Recognition of a charged helical surface by an antibody Fv

The target is a four helix bundle protein from Candidatus Levybacteria, possibly one domain of a longer chain. Its binding site places glutamates and aspartates close to arginines, with nonpolar side chains alongside. A binder must therefore complement both kinds of charge and cover hydrocarbon, without stranding polar groups away from water.

Target sequence: MSIEVSHYIERRIINLLLFAMELKKEVPLTNVNFVLINQITRTIKSLEQIYKKAREKREGEEGTMEDVRKEAQDTRYWVRILKETNNSRFYKLIDELEDESEELIRIFSRIISMN

Starting Fv: VH: EVQLQQSGAELVKPGASVKLSCTASGFKFTDSTMHWVKQRPEQGLEWIGRIKPKGGRTKYDPKFQGKATITADTSSNTAYLQLSSLTSEDTAVYYCARNDDLDYWGQGTTLTVSS VL: DIVLTQSQKFMSTSVGDRVSVTCKASQNILDFLAWYQQKPGQSPKALIYSASSRHSGVPDRFTGSGSGTDFTLTISNVQSEDLAEYFCQQYLSTPYTFGGGTKLEIK

Backbone model:
């Protein structure tokens, strides 16, 4: 994977994290939202850390890009839960977070299938 | 057999609104993403936006924000494109297409906006 | 927005020839590129997805290649029915965008 592509994907992961932090400021600070947004933030941070490790892997080392995709899927799962527990006036922001997580899953799925 | 059947040609006056339809068959509509594309002679193809019918989540090209509204009805397997405040610039053929790689296209609907 | 440039607006060829239609992306799009054929008076038909994968029913003479920024649709053994306009499209990120098209004329 080229360094240009690798940096592009990392920028998208970092932007996802920044967007989740912005959402944290916008939703009501209920106990449920606190737990869910902390979980979302944790999974995105983990995603970024795992991705950095995975992009250093040599050809034939399997499972690491699959781990990256799994973290993105976990992010999407918690974002969907967050939507179900919030008022529709927050859906635009939550939907953007879900949409980006789905886009990353699609990209990682393609990278996995190319190996 | 995958089919996307679009509604018939429309002749409308400036300032009006129109709602175009795209009825899907031969695949699971709720597993898909439905797209709308505008084609004008000499301006080529322009992506308007998409909807994920499961959940109704949309994304638009910023150029069509406020102009276009995409909806879906999962009970009828139909995606819709509503265009508001019509002008001569909206005169075009409008296509629906399936999934991010636009693997199947409808037959197109000609919209003519005439004063 | 990711701009796709098809530098040749018109191409002319003969039956049996080999022709290449190019598409250049303004940034790296991995292999998230598709090719479409639009015959006169018809809707677009999907030819290629993922830069090089043929859709079902597309003849073997249509070959997609490239990744990153430079992509090519090659039509070998051109047939008279290949008279069409050919478009590339990126689906890496929204808004999805199209090339300006290449009209292929058969002599």
């Amino acid at each position: 994977m080229s360094i240009e592509v690798s940096h592009y994907i990392e920028r998208r992961i970092i932007n996802l994290l920044l967007f989740a932090m912005e959402l944290k400021k916008e939703v009501p600070l209920t106990n449920v939202n606190f737990v869910l947004i902390n979980q979302i933030t944790r999974t995105i941070k983990s995603l970024e850390q795992i991705y950095k490790k995975a992009r250093e892997k040599r050809e034939g080392e399997e499972g690491t890009m699959e781990d990256v995709r799994k973290e993105a899927q976990d992010t999407r799962y918690w974002v969907r839960i967050l939507k179900e527990t919030n008022n529709s006036r927050f859906y635009k922001l939550i939907d953007e977070l879900e949409d980006e997580s789905e886009e990353l899953i699609r990209i990682f799925s393609r990278i996995i299938s190319m190996n | 057999e995958v089919q996307l059947q679009q509604s018939g040609a429309e002749l409308v006056k400036p300032g009006a609104s129109v709602k175009l339809s795209c009825t899907a068959s031969g695949f699971k509509f709720t597993d898909s993403t439905m797209h709308w594309v505008k084609q004008r002679p000499e301006q080529g193809l322009e992506w308007i936006g998409r909807i994920k019918p499961k959940g109704g989540r949309t994304k638009y090209d910023p150029k069509f924000q406020g102009k276009a509204t995409i909806t879906a009805d999962t009970s009828s397997n139909t995606a819709y494109l509503q265009l508001s405040s019509l002008t001569s610039e909206d005169t075009a053929v409008y296509y629906c297409a399936r999934n991010d790689d636009l693997d199947y296209w409808g037959q197109g609907t000609t919209l003519t906006v005439s004063s | 927005d990711i701009v796709l440039t098809q530098s040749q607006k018109f191409m002319s060829t003969s039956v049996g020839d080999r022709v290449s239609v190019t598409c250049k992306a303004s940034q790296n799009i991995l292999d998230f590129l598709a090719w479409y054929q639009q015959k006169p008076g018809q809707s677009p038909k999907a030819l290629i997805y993922s830069a090089s994968s043929r859709h079902s029913g597309v003849p073997d003479r249509f070959t997609g290649s490239g990744s990153g920024t430079d992509f090519t649709l090659t039509i070998s053994n051109v047939q008279s029915e290949d008279l069409a306009e050919y478009f590339c499209q990126q689906y890496l990120s929204t808004p999805y965008t199209f090339g300006g098209g290449t009209k292929l004329e058969i002599k």

All structures here are computer models, and every effect on binding is inferred from them rather than measured. Numbering is sequential along each chain and follows no antibody scheme. Binder residues are marked heavy or light, and the others belong to the target. Each variant is compared with the parent sequence, meaning the best design so far.

In the starting model, heavy R50, K52, R57 and K59 face an acidic patch formed by target E98, D99, E102 and E103, while heavy D100 pairs with R106. The light chain lies across V5, Y8, I107 and R110.

1. The first variant is light L92D/S93T, in CDR-L3. Light L92 rests against target Y8 and I107 and forms a backbone hydrogen bond to R106, while light S93 only grazes Y8 and R12. The variant underperforms severely in silico, and the parent sequence stays. No reliable binding geometry emerges. Putting a carboxylate against nonpolar side chains is a plausible cause, although the two mutations are not separated.

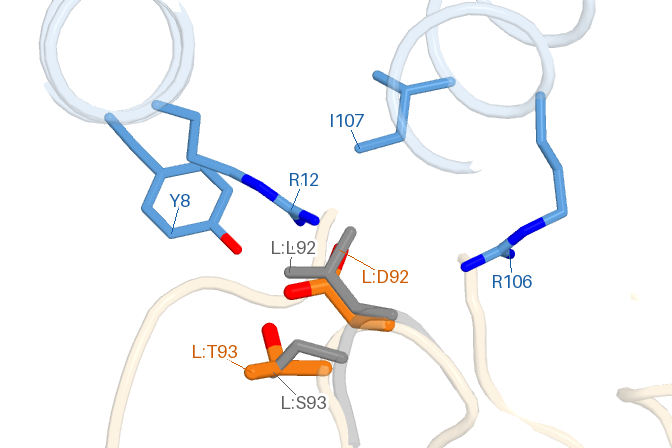
Light L92D/S93T laid onto the parent's pose near target Y8, R12, R106 and I107, with old side chains in gray, new ones in orange and target residues in blue. Only one of the repeated predictions is pictured each time, with dashes for its possible hydrogen bonds; some don't hold up in repeat predictions, and the text doesn't count them.

2. Heavy K52N is combined with light Y91H. The lysine forms a salt bridge with target E102, and the tyrosine hydrogen-bonds to R106 through the backbone. In silico the variant is on a par with the parent sequence, which is retained. Heavy N52 scarcely reaches E102, while light H91 keeps the backbone bond. The lost salt bridge may be dispensable because heavy R57 also pairs with E102 in the parent, though the two mutations could offset each other.

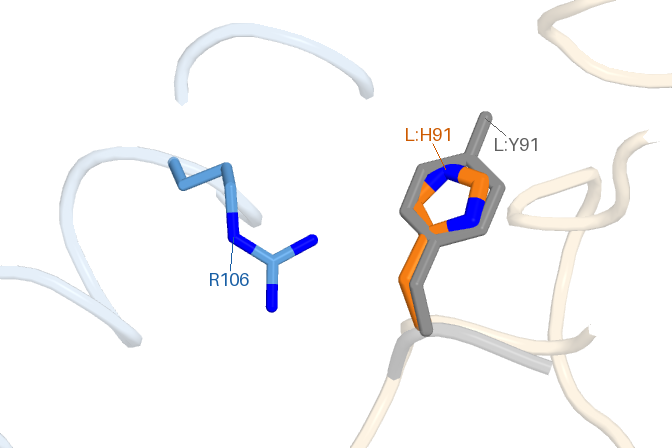
Light Y91H beside target R106.

3. Light S50N changes a CDR-L2 serine that makes only glancing contact with target R110. This variant outperforms the parent sequence in silico and replaces it. The asparagine lies against R110, and light D31 gains contact with M114. The larger polar side chain probably fills space beside the arginine that serine leaves open.

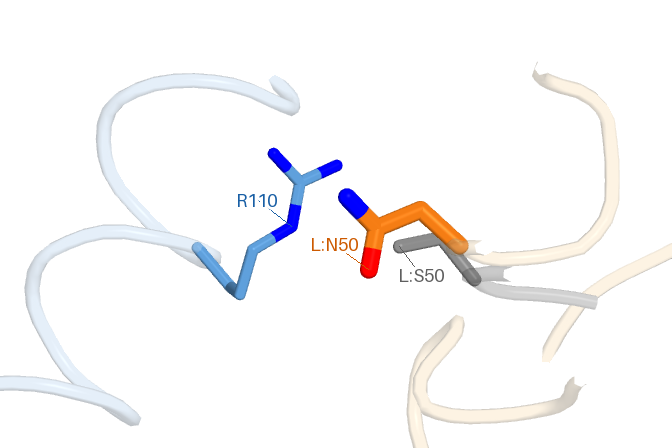
Light S50N beside target R110.

4. Light L92F/Y96F alters the leucine that covers target Y8 and I107, along with a tyrosine at the fringe of E103 and R106. The pair outperforms in silico, and both mutations are carried forward. Light F92 keeps the leucine's contacts, including the backbone bond to R106. Light F96 only brushes R106, and light F32 loses its packing against that arginine. An aromatic ring may cover Y8 and I107 more fully, but the contacts show no clear gain and neither mutation can be credited alone.

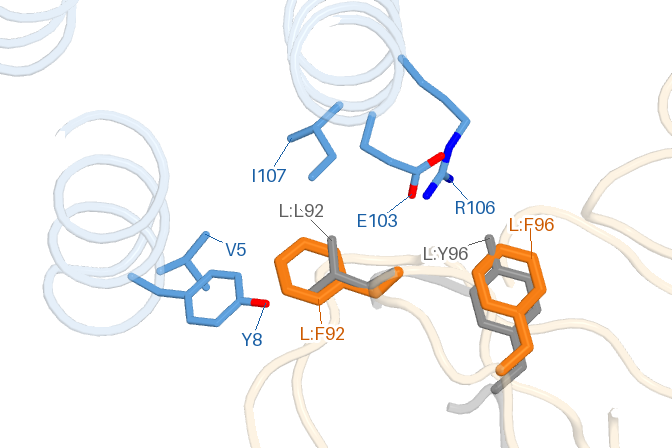
Light L92F/Y96F with target V5, Y8, E103, R106 and I107.

5. In light L30K/S93Y, the leucine being replaced sits against target V5 and I111, and the serine now hydrogen-bonds to Y8. The variant underperforms by a wide margin in silico and is dropped. The modelling cannot place it on the target with confidence. Lysine would bring charge into a nonpolar patch and tyrosine could crowd Y8, so either mutation may be responsible.

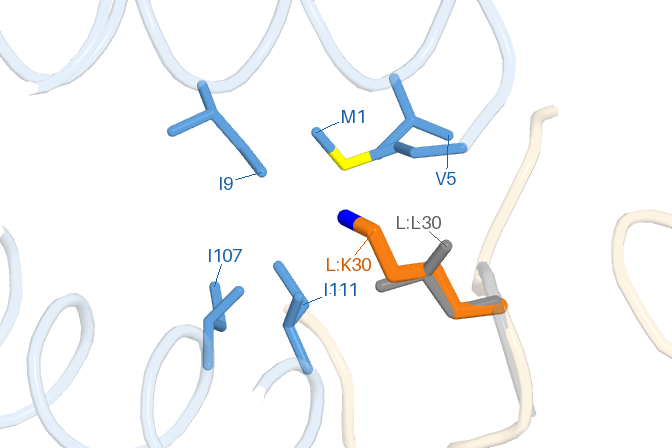
Light L30K laid onto the parent's pose among target M1, V5, I9, I107 and I111.

6. Light N50S returns serine to the position where asparagine lies against target R110. The reversion underperforms in silico, so asparagine stays. Contact with R110 becomes marginal and light D31 loses M114, although light F32 regains R106. This largely mirrors variant 3 and supports the idea that serine is too short here.

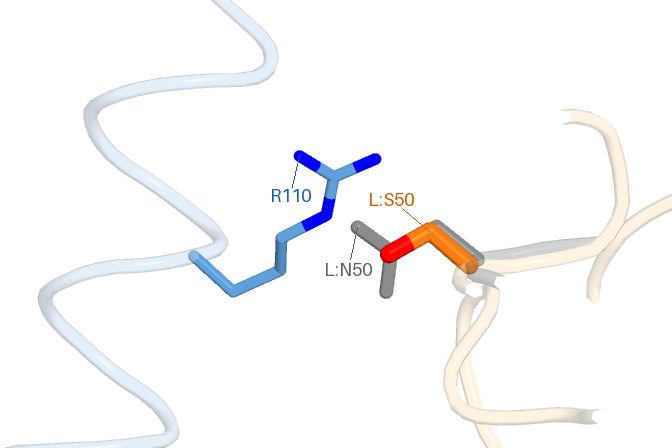
Light N50S next to target R110.

7. Light F32Y adds a hydroxyl to the CDR-L1 ring that lies over target I107 and R110. In silico it underperforms drastically, and the parent sequence is kept. The predicted placement of the Fv becomes unreliable, so no new contacts can be described. The ring probably occupies a snug site with no room, or no hydrogen-bonding partner, for a hydroxyl.

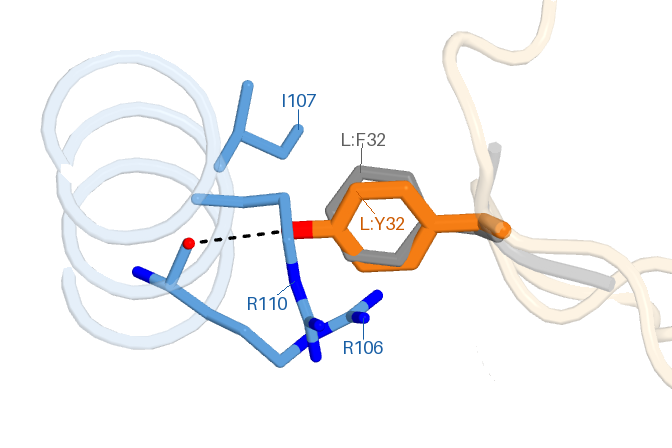
Light F32Y with target R106, I107 and R110.

8. Light L30G removes the side chain that covers target V5 and I111. This variant greatly underperforms in silico and is set aside. It yields no trustworthy model of the complex. Because the mutation is made alone, it shows that the prediction depends on this leucine, presumably for nonpolar packing, though glycine may also loosen the loop.

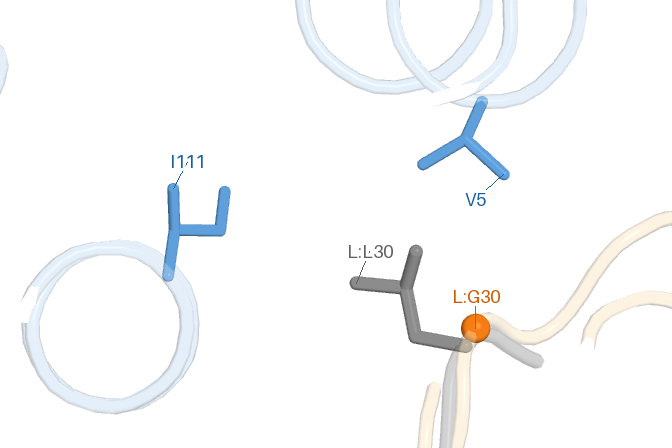
Light L30G near target V5 and I111.

9. Light S93D puts a carboxylate in place of the serine that hydrogen-bonds to target Y8. The variant outperforms in silico and becomes the parent sequence. Aspartate keeps the hydrogen bond, packs against Y8 and forms a salt bridge with R12. Nearby, light Q27 reaches Y8, while light F92 gains contact with V5 and a backbone hydrogen bond to R12. These additions appear to outweigh any repulsion from target E103, which lies close to the new charge.

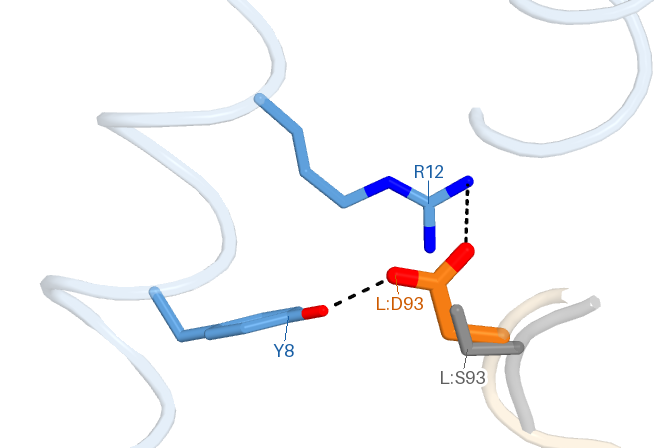
Light S93D with target Y8 and R12.

10. Light N50S is tested again, now with light D93 present and the asparagine still against target R110. It underperforms sharply in silico, and the parent sequence stands. Serine once more makes only faint contact with R110. The direction agrees with variant 6, but the contacts do not explain the larger penalty.

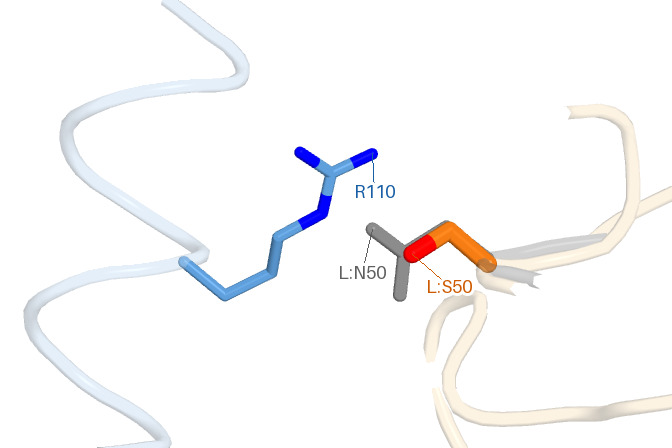
Light N50S and target R110.

11. Light N50Q lengthens the same side chain beside target R110 by one methylene. Glutamine underperforms asparagine in silico and is not adopted. It still lies against R110, but light D31 loses M114. Reaching the arginine is evidently not enough, and asparagine may have the length that best lets the neighboring loop settle on the helix.

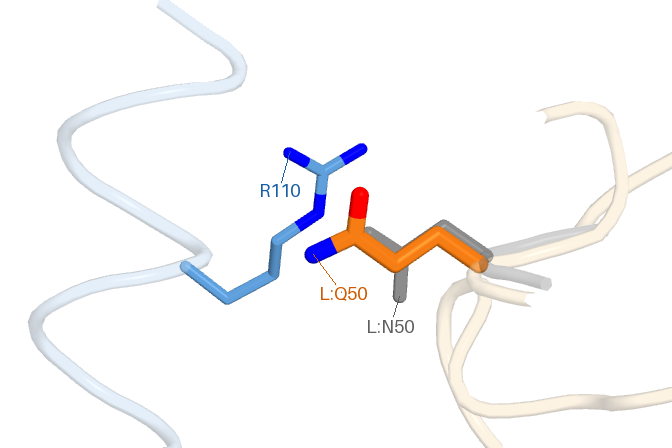
Light N50Q beside target R110.

12. Heavy R50N replaces a CDR-H2 arginine that forms salt bridges with target D99 and E103. The variant underperforms heavily in silico, so arginine is retained. Asparagine makes no persistent contact with the target. Heavy K52 picks up D99, while heavy R57 gains contact with E96 and loses E98 and E102. The arginine thus seems both to complement the acidic patch and to hold its neighbors in register.

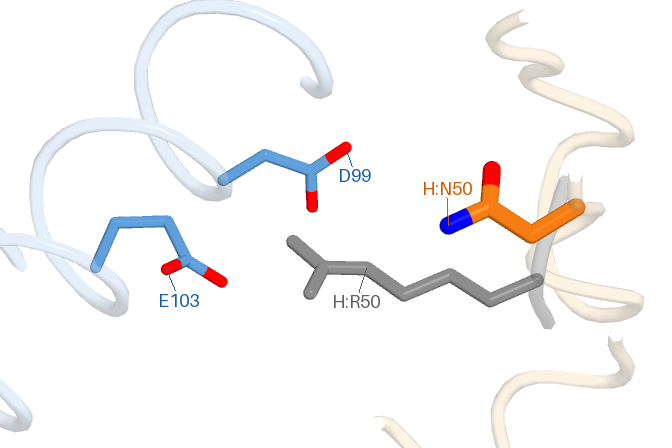
Heavy R50N with target D99 and E103.

13. Light L30K/Y91M changes the leucine that now touches target M1, V5 and I111, and the tyrosine whose backbone bonds to R106. In silico the combination underperforms badly and is discarded. How it would sit on the target is left uncertain. Lysine is the likelier cause, since it recurs from variant 5 and losing this leucine alone is costly, but methionine is not tested separately.

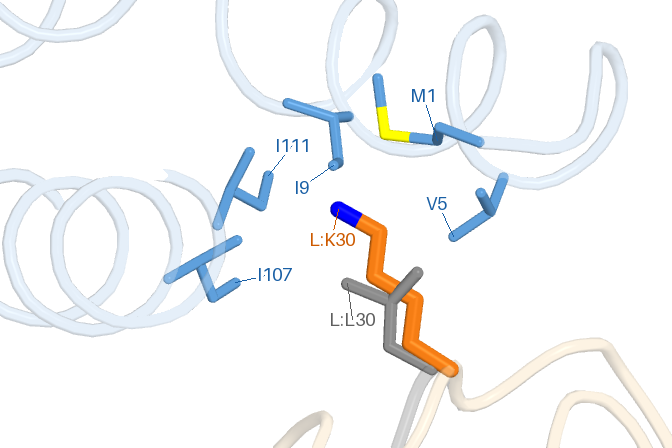
Light L30K superposed on the parent's pose near target M1, V5, I9, I107 and I111.

14. Light Y91E introduces an acid where tyrosine makes its backbone hydrogen bond to target R106. The variant roughly matches the parent sequence in silico and does not replace it. Glutamate preserves that bond but forms no salt bridge, and R106 loses its links to heavy D100 and the light F92 backbone. As with histidine in variant 2, the tolerance may reflect a contact made through the main chain. The contacts do not reveal why the other losses cost so little.

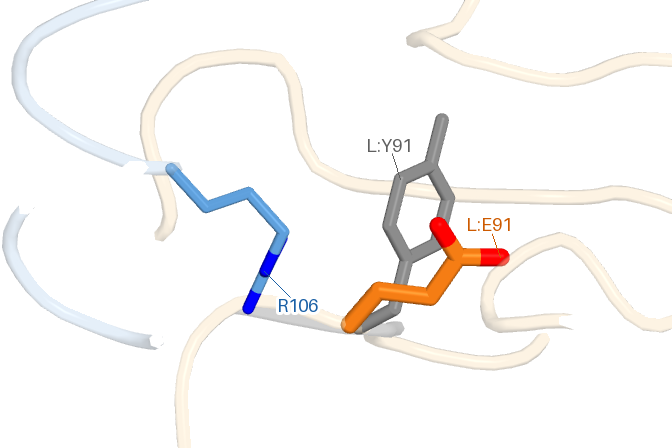
Light Y91E beside target R106.

15. Light D31Y/F96P replaces an aspartate that pairs with target R110 and touches M114, together with a phenylalanine that skims E103 and R106. The variant underperforms steeply in silico, leaving the parent sequence unchanged. No dependable complex is predicted. Tyrosine gives up the salt bridge and proline may distort CDR-L3, but their effects cannot be told apart.

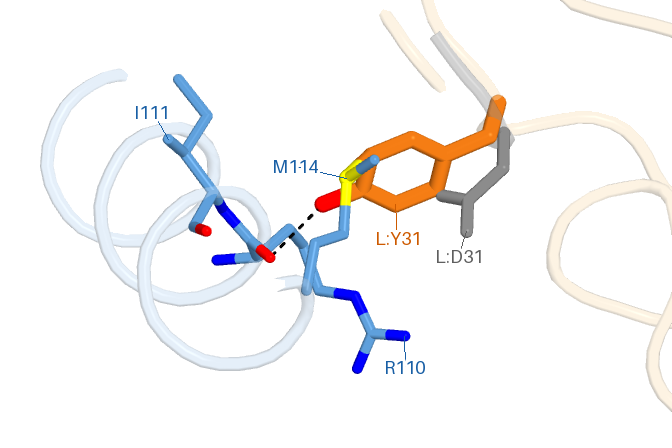
Light D31Y with target R110, I111 and M114.

The best design is variant 9, which carries light S50N/L92F/S93D/Y96F and an unchanged heavy chain. It far outperforms the starting Fv in silico, and its interface is predicted with confidence.

Final Fv: VH: EVQLQQSGAELVKPGASVKLSCTASGFKFTDSTMHWVKQRPEQGLEWIGRIKPKGGRTKYDPKFQGKATITADTSSNTAYLQLSSLTSEDTAVYYCARNDDLDYWGQGTTLTVSS VL: DIVLTQSQKFMSTSVGDRVSVTCKASQNILDFLAWYQQKPGQSPKALIYNASSRHSGVPDRFTGSGSGTDFTLTISNVQSEDLAEYFCQQYFDTPFTFGGGTKLEIK

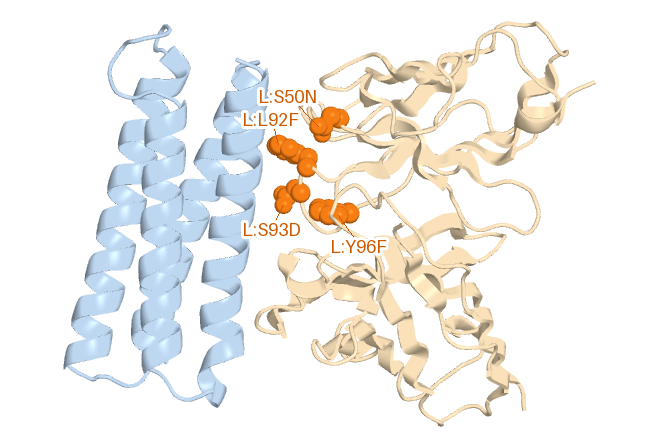
The whole final complex, with the target in pale blue, the binder in pale orange and side chains that differ from the start as orange spheres.

For this target, the predictions favor a binder that meets each patch with its own chemistry. The acidic patch calls for cations, above all an arginine at heavy 50 to span D99 and E103, with heavy R57 alongside. The nonpolar surface of V5, Y8, I107 and I111 is best served by leucine at light 30, phenylalanine at light 32 and a large hydrophobic residue at light 92. Around it, the models favor aspartate at light 93 for Y8 and R12 and asparagine at light 50 for R110, and they retain the salt bridge from light D31 to R110. Light 91 and possibly heavy 52 are more permissive.

The predictions disfavor removing the heavy R50 charge or the light L30 side chain, adding a hydroxyl to light F32, and exchanging light N50 for serine or glutamine. Charges at light 30 or 92 are also best avoided, although that evidence comes only from paired mutations.